# Side-chain replacements in a nanobody against Immunity protein 53

The starting design was a 125-residue nanobody, modelled against Immunity protein 53 from Actinomycetes, which it met mainly through its CDR3 loop.

Target sequence: MPDMPKAVIQPTRFDVSCLPLDDINALGFTVTVEYRGRDKWAVLNSRWCLSSTGEWDWESIPSEREDDWLATHRFDLETAKRLAMEAAPKMTCNGWTVADALASIQRRAEEAEDRG

Starting design: QVQLVESGGGLVQAGGSLRLSCAASGFTFGDYIMAWFRRAPGKEREFVAAIVVGNGRTYYADSVKGRFTISRDHAKNTVSLQMNSLRPEDTAVYYCAATDDTNILLNNPDGFDYWGQGTRVTVSA

Structure prediction before any mutation:
Amino acid sequence: MPDMPKAVIQPTRFDVSCLPLDDINALGFTVTVEYRGRDKWAVLNSRWCLSSTGEWDWESIPSEREDDWLATHRFDLETAKRLAMEAAPKMTCNGWTVADALASIQRRAEEAEDRG
Amino acid sequence: QVQLVESGGGLVQAGGSLRLSCAASGFTFGDYIMAWFRRAPGKEREFVAAIVVGNGRTYYADSVKGRFTISRDHAKNTVSLQMNSLRPEDTAVYYCAATDDTNILLNNPDGFDYWGQGTRVTVSA
């Protein structure tokens, strides 16, 4: 007889980003891989949801989503991770690229160092 | 219709504290990012602090780190800014802002869709 039930670590979210997670601008450039049940995952930035054709669609509230829409916005985990890894370097926020955001991090780090 | 209403501003001496509140209505509170910006006389709006309402993650401008704390209250649909160790340079109109699209630069006010009317904070020397 087992003495205790066994716990299992069950990740339900991965954050994929080219920026350090603590940076003020990291949130906008982060692509997430989120579990949606039945071994299916979504690839998201904010509420923009990646489709099977590579397009970003605004994800409506759950009660408004149709089954055929869900079928094109859900992936197995390995596919979702691959798509997120490909998408993250290409994200833009308010007209800034990842490169612009990384340059801003460097400038703020240099300014903080000079002040202190 | 999304509405944001700030309160808690006032006059305070340097070294003092104030707590600002932003009451939110017209949206599902947990789906948003909410922020405080401030505008001193003759200056542009400046980022102060933000909170991702759904998971509680916070961000602060360097000038306020360690002195200001942003927090959320899901039961009241409010976000608060606790401002300690106030300085005259903290004098400004403080604005609450919100968006449900986090594909934004937090320090860029253009990324936020909804704005309160502002509450004035004056810190005397």

All structures and effects on binding were computational predictions, not measurements. Numbering runs sequentially along each chain and follows no antibody scheme.

In the binder's CDR3, Asp100, Asp101 and Thr102 engaged target Leu27, Ser46, Arg47, Trp48 and Trp58. Binder Asn103 made hydrogen bonds, and Leu105 lay against a patch including target Cys93 and Trp96. Binder Phe47, Tyr59, Leu106 and Asn107 gathered around target Ile24. From CDR2, Val52 touched target Leu27 and Arg57 formed a salt bridge with target Asp22.

Each variant was built on the baseline, the best design up to that point.

## Valine in place of Leu105

Taken on its own, valine in place of Leu105 appeared neutral for predicted binding and was not kept. The shorter side chain lost target Asn25 but still rested against Cys93, Asn94 and Trp96, and the backbone hydrogen bond to Asn94 survived. A smaller hydrophobic group apparently sufficed.

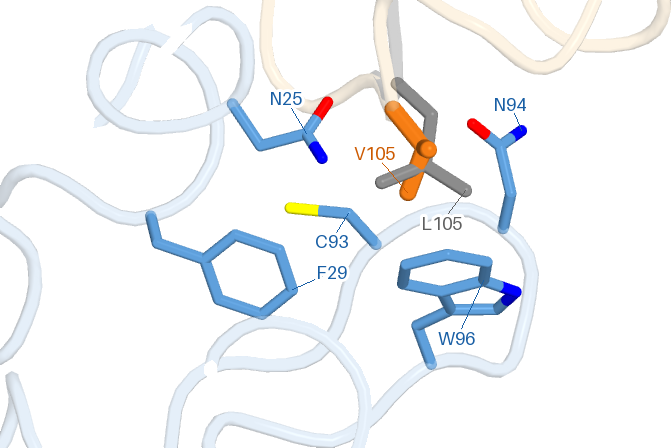
Valine (orange) in place of binder Leu105 (gray), with target Asn25, Phe29, Cys93, Asn94 and Trp96 in blue. Each close-up shows one of several predicted models, with close polar atoms joined by dashes; only those that persist from model to model count as bonds in the text.

## Glutamine in place of Ile104

With glutamine in place of Ile104, the modelled association seemed to hold, and the baseline stayed. Isoleucine had only grazed target Gly28, Cys93 and Asn94. Glutamine hydrogen-bonded to Asn94, and binder Ile33 reached target Leu27. The new bond may merely have replaced one to water.

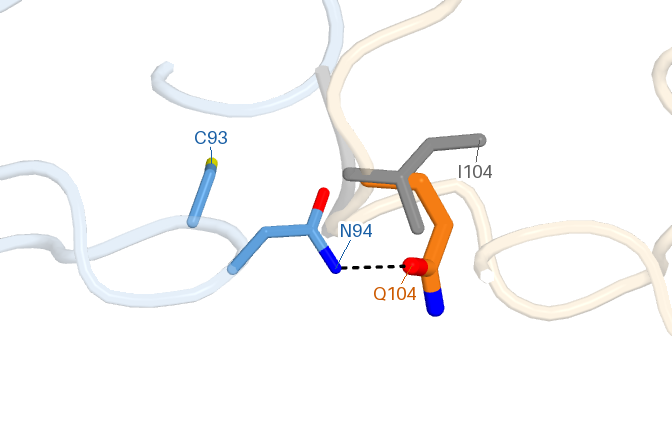
Glutamine in place of Ile104, with target Cys93 and Asn94.

## Serine in place of Asn103

After serine replaced Asn103, the binder showed a loss in predicted affinity, and the variant was dropped. Asparagine had hydrogen-bonded to target Asn45 and to the backbone of Gly28 and Thr92. Serine, probably too short to span this site, retained only the bond to Asn45. Among other shifts, binder Leu105 lost its backbone bond to target Asn94.

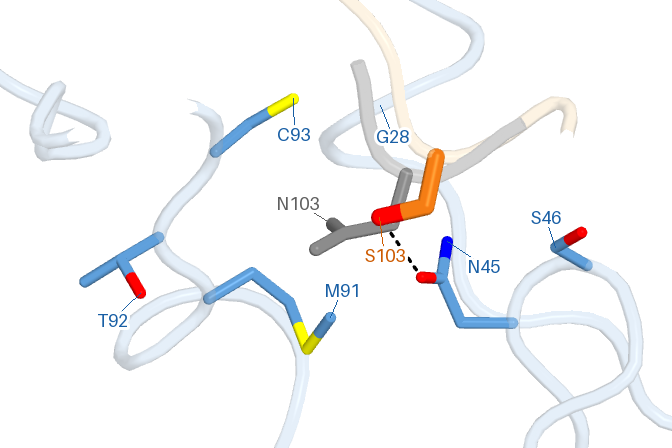
Serine in place of Asn103, with target residues including Gly28, Asn45 and Thr92.

## Valine in place of Ile104

Valine in place of Ile104 was predicted to make the nanobody bind about as well as before, so isoleucine stayed. Either residue just brushed target Gly28, Cys93 and Asn94. Binder Thr102 gained hydrogen bonds to the backbone of target Gly28 and Ser46, without evident benefit.

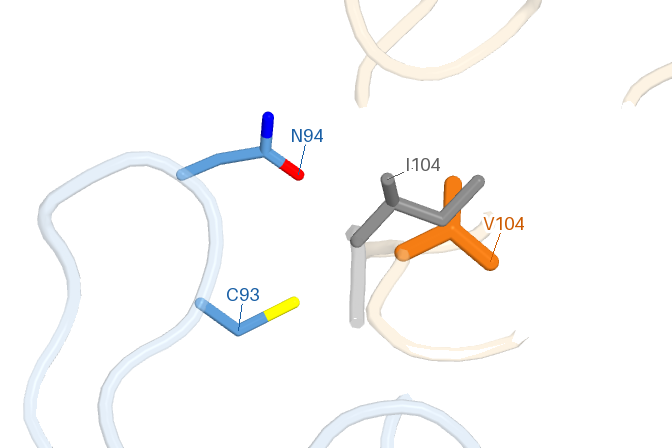
Valine in place of Ile104, with target Cys93 and Asn94.

## Glycine in place of Leu105

Relative to the baseline, glycine in place of Leu105 made the computed interaction far weaker and was discarded. The binder could not be placed reliably. Since valine had been tolerated, the likely cause was the loss of hydrophobic cover over target Cys93 and Trp96, perhaps compounded by a more flexible loop.

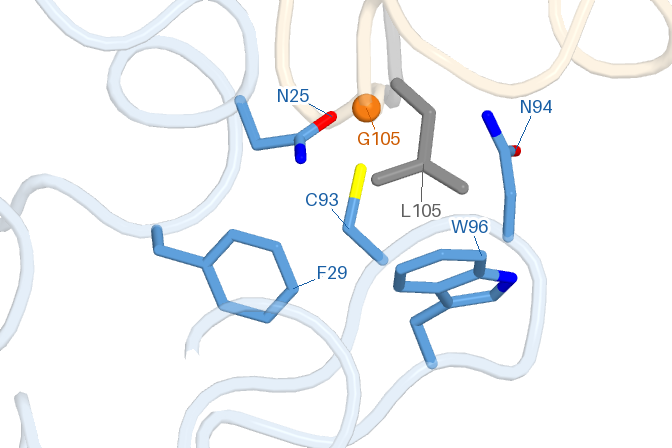
Glycine in place of Leu105, with target Asn25, Phe29, Cys93, Asn94 and Trp96.

## Threonine in place of Asn103

By itself, threonine in place of Asn103 appeared to disfavor predicted binding strongly and was set aside. No dependable arrangement of the complex emerged. Like serine, threonine lacks the amide that presumably let asparagine link target Gly28, Asn45 and Thr92, and its branching near the backbone may have crowded the site.

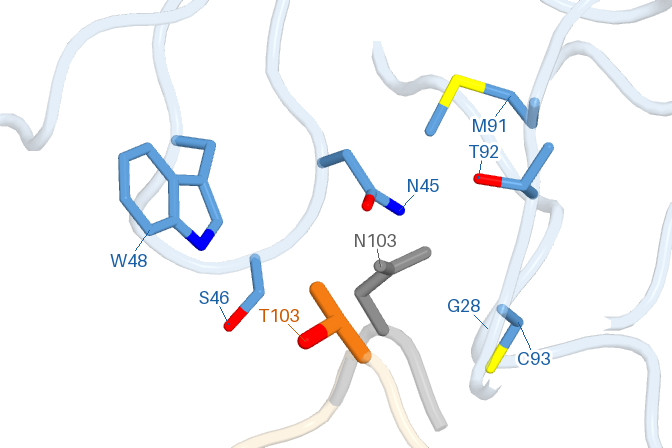
Threonine in place of Asn103, with target residues including Gly28, Asn45 and Thr92.

## Aspartate in place of Asn107

With aspartate in place of Asn107, the modelled association seemed to improve, and this variant became the baseline. Asparagine had leaned on target Ile24, whereas aspartate only skimmed Ile24 and Asn25. Neighboring binder Leu106, however, gained a backbone hydrogen bond to target Asn25, suggesting that this stretch of CDR3 sat more favorably.

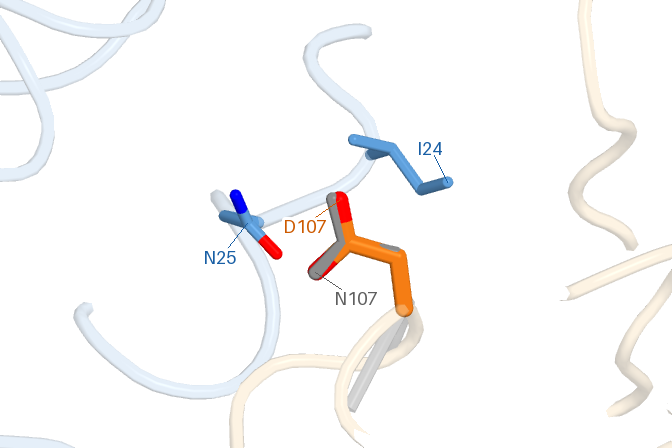
Aspartate in place of Asn107, with target Ile24 and Asn25.

## Aspartate in place of Arg57

After aspartate replaced Arg57 in CDR2, the binder showed a gain in predicted affinity, and the replacement was carried forward alongside Asp107. In the preceding baseline, arginine had hydrogen-bonded to the backbone of target Leu21 and no longer paired with Asp22. Aspartate made no lasting contact, but Asp31 in the binder's CDR1 gained a salt bridge with target Arg47, so the benefit may have been indirect.

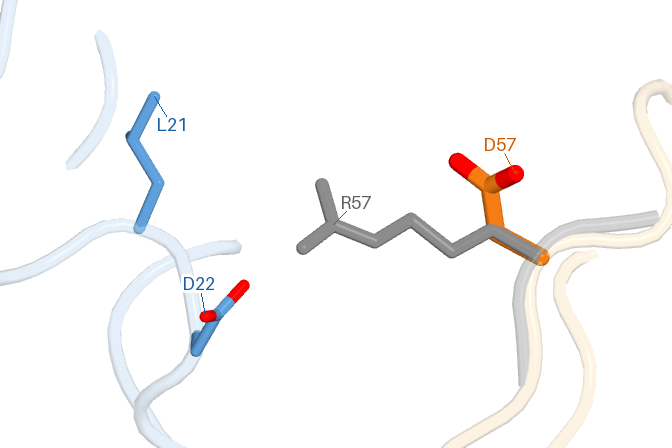
Aspartate in place of Arg57, with target Leu21 and Asp22.

## Valine in place of Thr99

Valine in place of Thr99 was predicted to make the nanobody bind worse and was rejected. Neither residue consistently touched the target, yet binder Asp100 and Asp101 lost their packing against target Trp58, and Asp101 against Trp48. The threonine hydroxyl may have helped shape the start of CDR3.

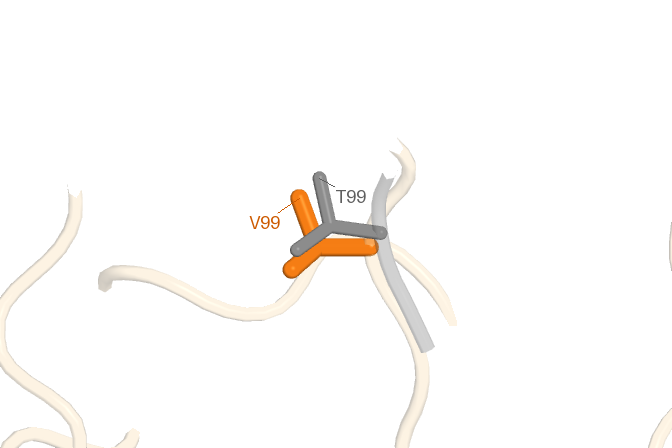
Valine in place of Thr99, with no target residue near enough to draw.

## Glutamine in place of Thr102

Compared with the baseline, glutamine in place of Thr102 made the computed interaction weaker, so threonine remained. Glutamine kept the contact with target Leu27 and the backbone bond to Ser46, and also pressed against Ser46. However, threonine's side-chain hydrogen bond to that serine vanished, as did the one from binder Asp101. A short hydroxyl side chain probably fitted this polar cluster better.

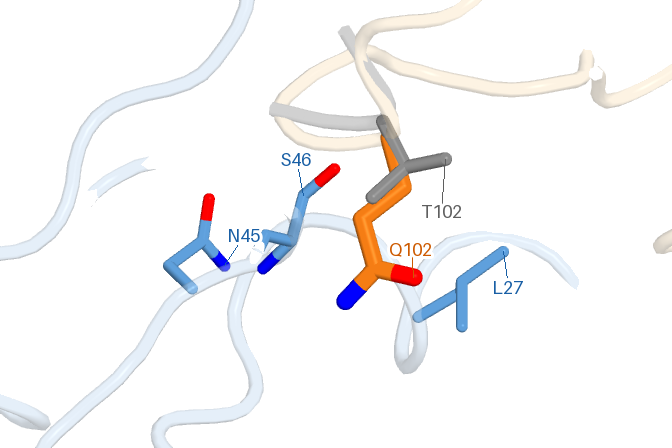
Glutamine in place of Thr102, with target Leu27, Asn45 and Ser46.

## Glutamine in place of Asp110

Taken alone, glutamine in place of Asp110 appeared neutral for predicted binding and was not adopted. Both residues, late in CDR3, made only glancing contact with target Asn94, suggesting that the negative charge was dispensable.

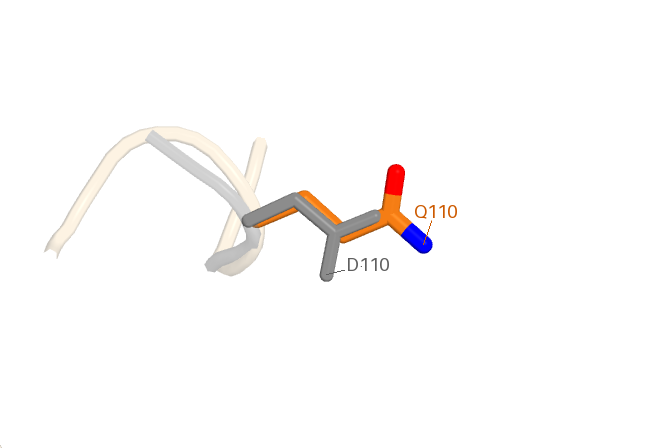
Glutamine in place of Asp110, with no target residue near enough to draw.

## Valine in place of Asn103

With valine in place of Asn103, the modelled association seemed to deteriorate sharply, and asparagine was retained. The prediction gave no trustworthy binding position. Valine branches like threonine and has no polar group for target Gly28, Asn45 or Thr92, which supported the inference that this site needed the amide.

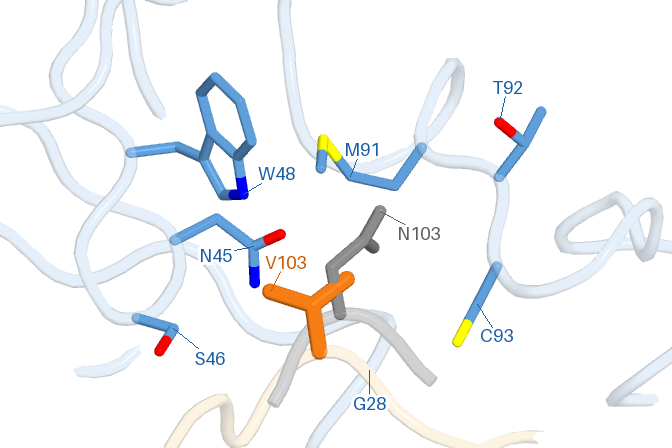
Valine in place of Asn103, with target residues including Gly28, Asn45 and Thr92.

## Glutamine in place of Gly111

After glutamine replaced Gly111 in CDR3, the binder showed a large loss in predicted affinity, and the baseline stood. Glutamine settled against target Asn94, which glycine had scarcely reached. Elsewhere, binder Asp31 lost its salt bridge to target Arg47, and packing against target Trp48 and Trp58 diminished. Binder Asp57 paired with target Arg13 but also approached the like-charged Asp15. The added bulk may have shifted the whole nanobody.

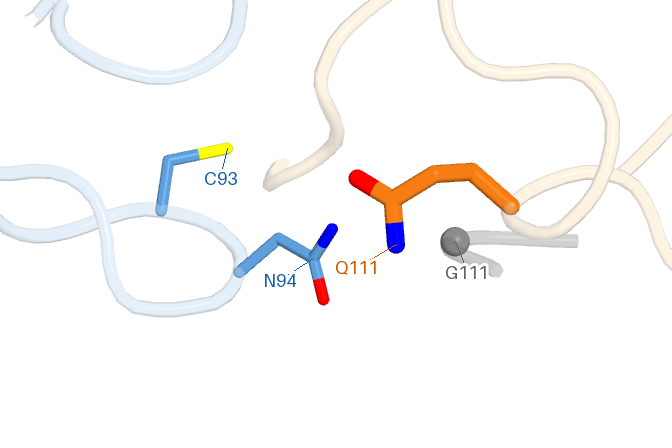
Glutamine in place of Gly111, with target Cys93 and Asn94.

## Proline in place of Asp110

Proline in place of Asp110 was predicted to make the nanobody bind far worse and was dropped. The faint contact with target Asn94 disappeared, and binder Asp101 lost its packing against target Trp48, although binder Asn103 gained contact with target Cys93. Because glutamine had been tolerated, proline's backbone restriction was a likelier cause than the lost charge.

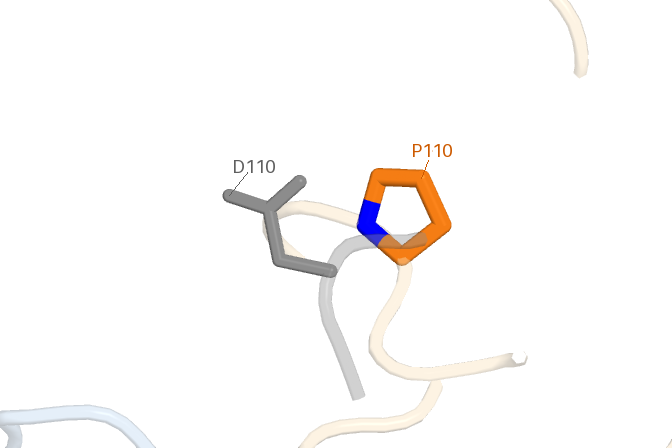
Proline in place of Asp110, with no target residue near enough to draw.

## Valine in place of Ile104, revisited

Relative to the baseline, which now carried Asp57 and Asp107, valine in place of Ile104 made the computed interaction far weaker and was not kept. Contact with target Gly28, Cys93 and Asn94 remained marginal, while binder Asn103 gained packing against Cys93. These contacts did not explain the loss. The same replacement had earlier been neutral, so its effect may have depended on the surrounding sequence.

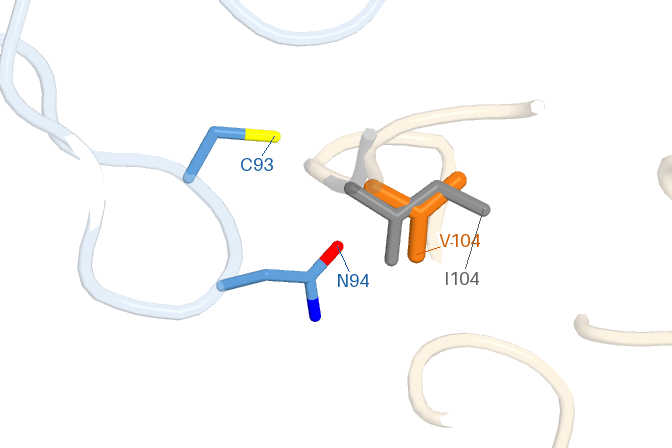
Valine in place of Ile104, with target Cys93 and Asn94.

## Tryptophan in place of Phe112

On its own, tryptophan in place of Phe112 appeared to favor predicted binding and joined the baseline. Neither ring, near the end of CDR3, made persistent contact with the target, so the contacts offered no explanation. The larger ring might have supported the loop from within.

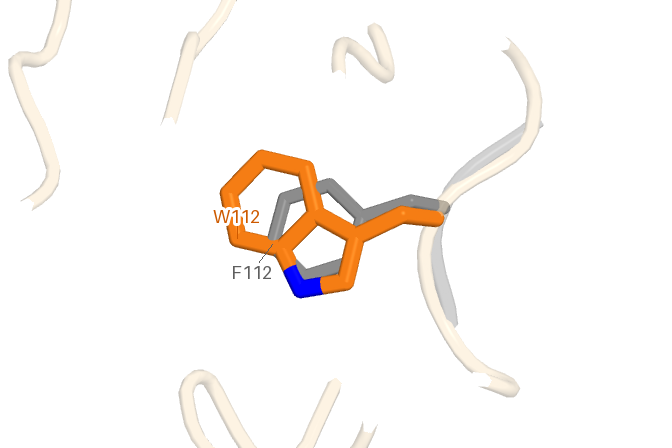
Tryptophan in place of Phe112, with no target residue near enough to draw.

## The resulting design and the target's preferences

The best design overall combined Asp57, Asp107 and Trp112. Its predicted binding was far better than that of the start, and its interface was modelled with confidence.

Final design: QVQLVESGGGLVQAGGSLRLSCAASGFTFGDYIMAWFRRAPGKEREFVAAIVVGNGDTYYADSVKGRFTISRDHAKNTVSLQMNSLRPEDTAVYYCAATDDTNILLDNPDGWDYWGQGTRVTVSA

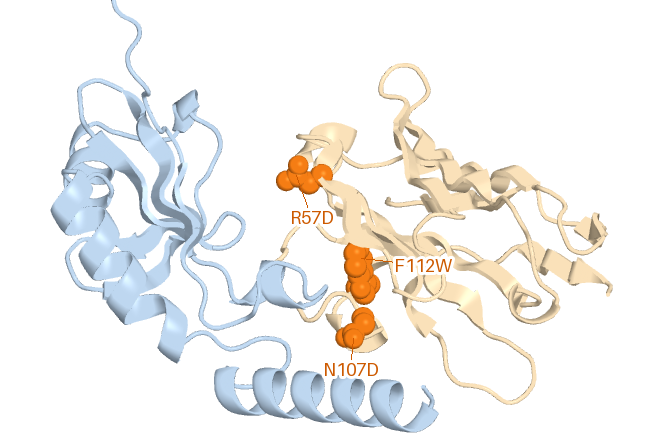
The whole final complex, with the target pale blue, the binder pale orange, and the replacements Asp57, Asp107 and Trp112 as orange spheres.

The predictions favored an interface carried by CDR3. At its center were asparagine at binder position 103, bridging target Gly28, Asn45 and Thr92, and a hydrophobic side chain at 105 over target Cys93 and Trp96. Threonine at 102 supplied a hydroxyl for target Ser46. Binder Asp100 and Asp101, though never varied, covered target Trp58, with Asp101 also bonding to Ser46 and Trp48. Aspartate was preferred at 107, where in the final model it joined binder Leu106 in covering target Ile24 and hydrogen-bonding to Asn25.

Away from direct contact, the predictions favored tryptophan at 112 and aspartate at 57, the latter accompanied by the salt bridge from binder Asp31 to target Arg47. They argued against shorter or branched substitutes for the amide at 103, glycine at 105 and glutamine at 102. They also disfavored valine at 99, proline at 110, glutamine at 111 and, in the later background, valine at 104, all binder positions that seemed to matter despite hardly touching the target.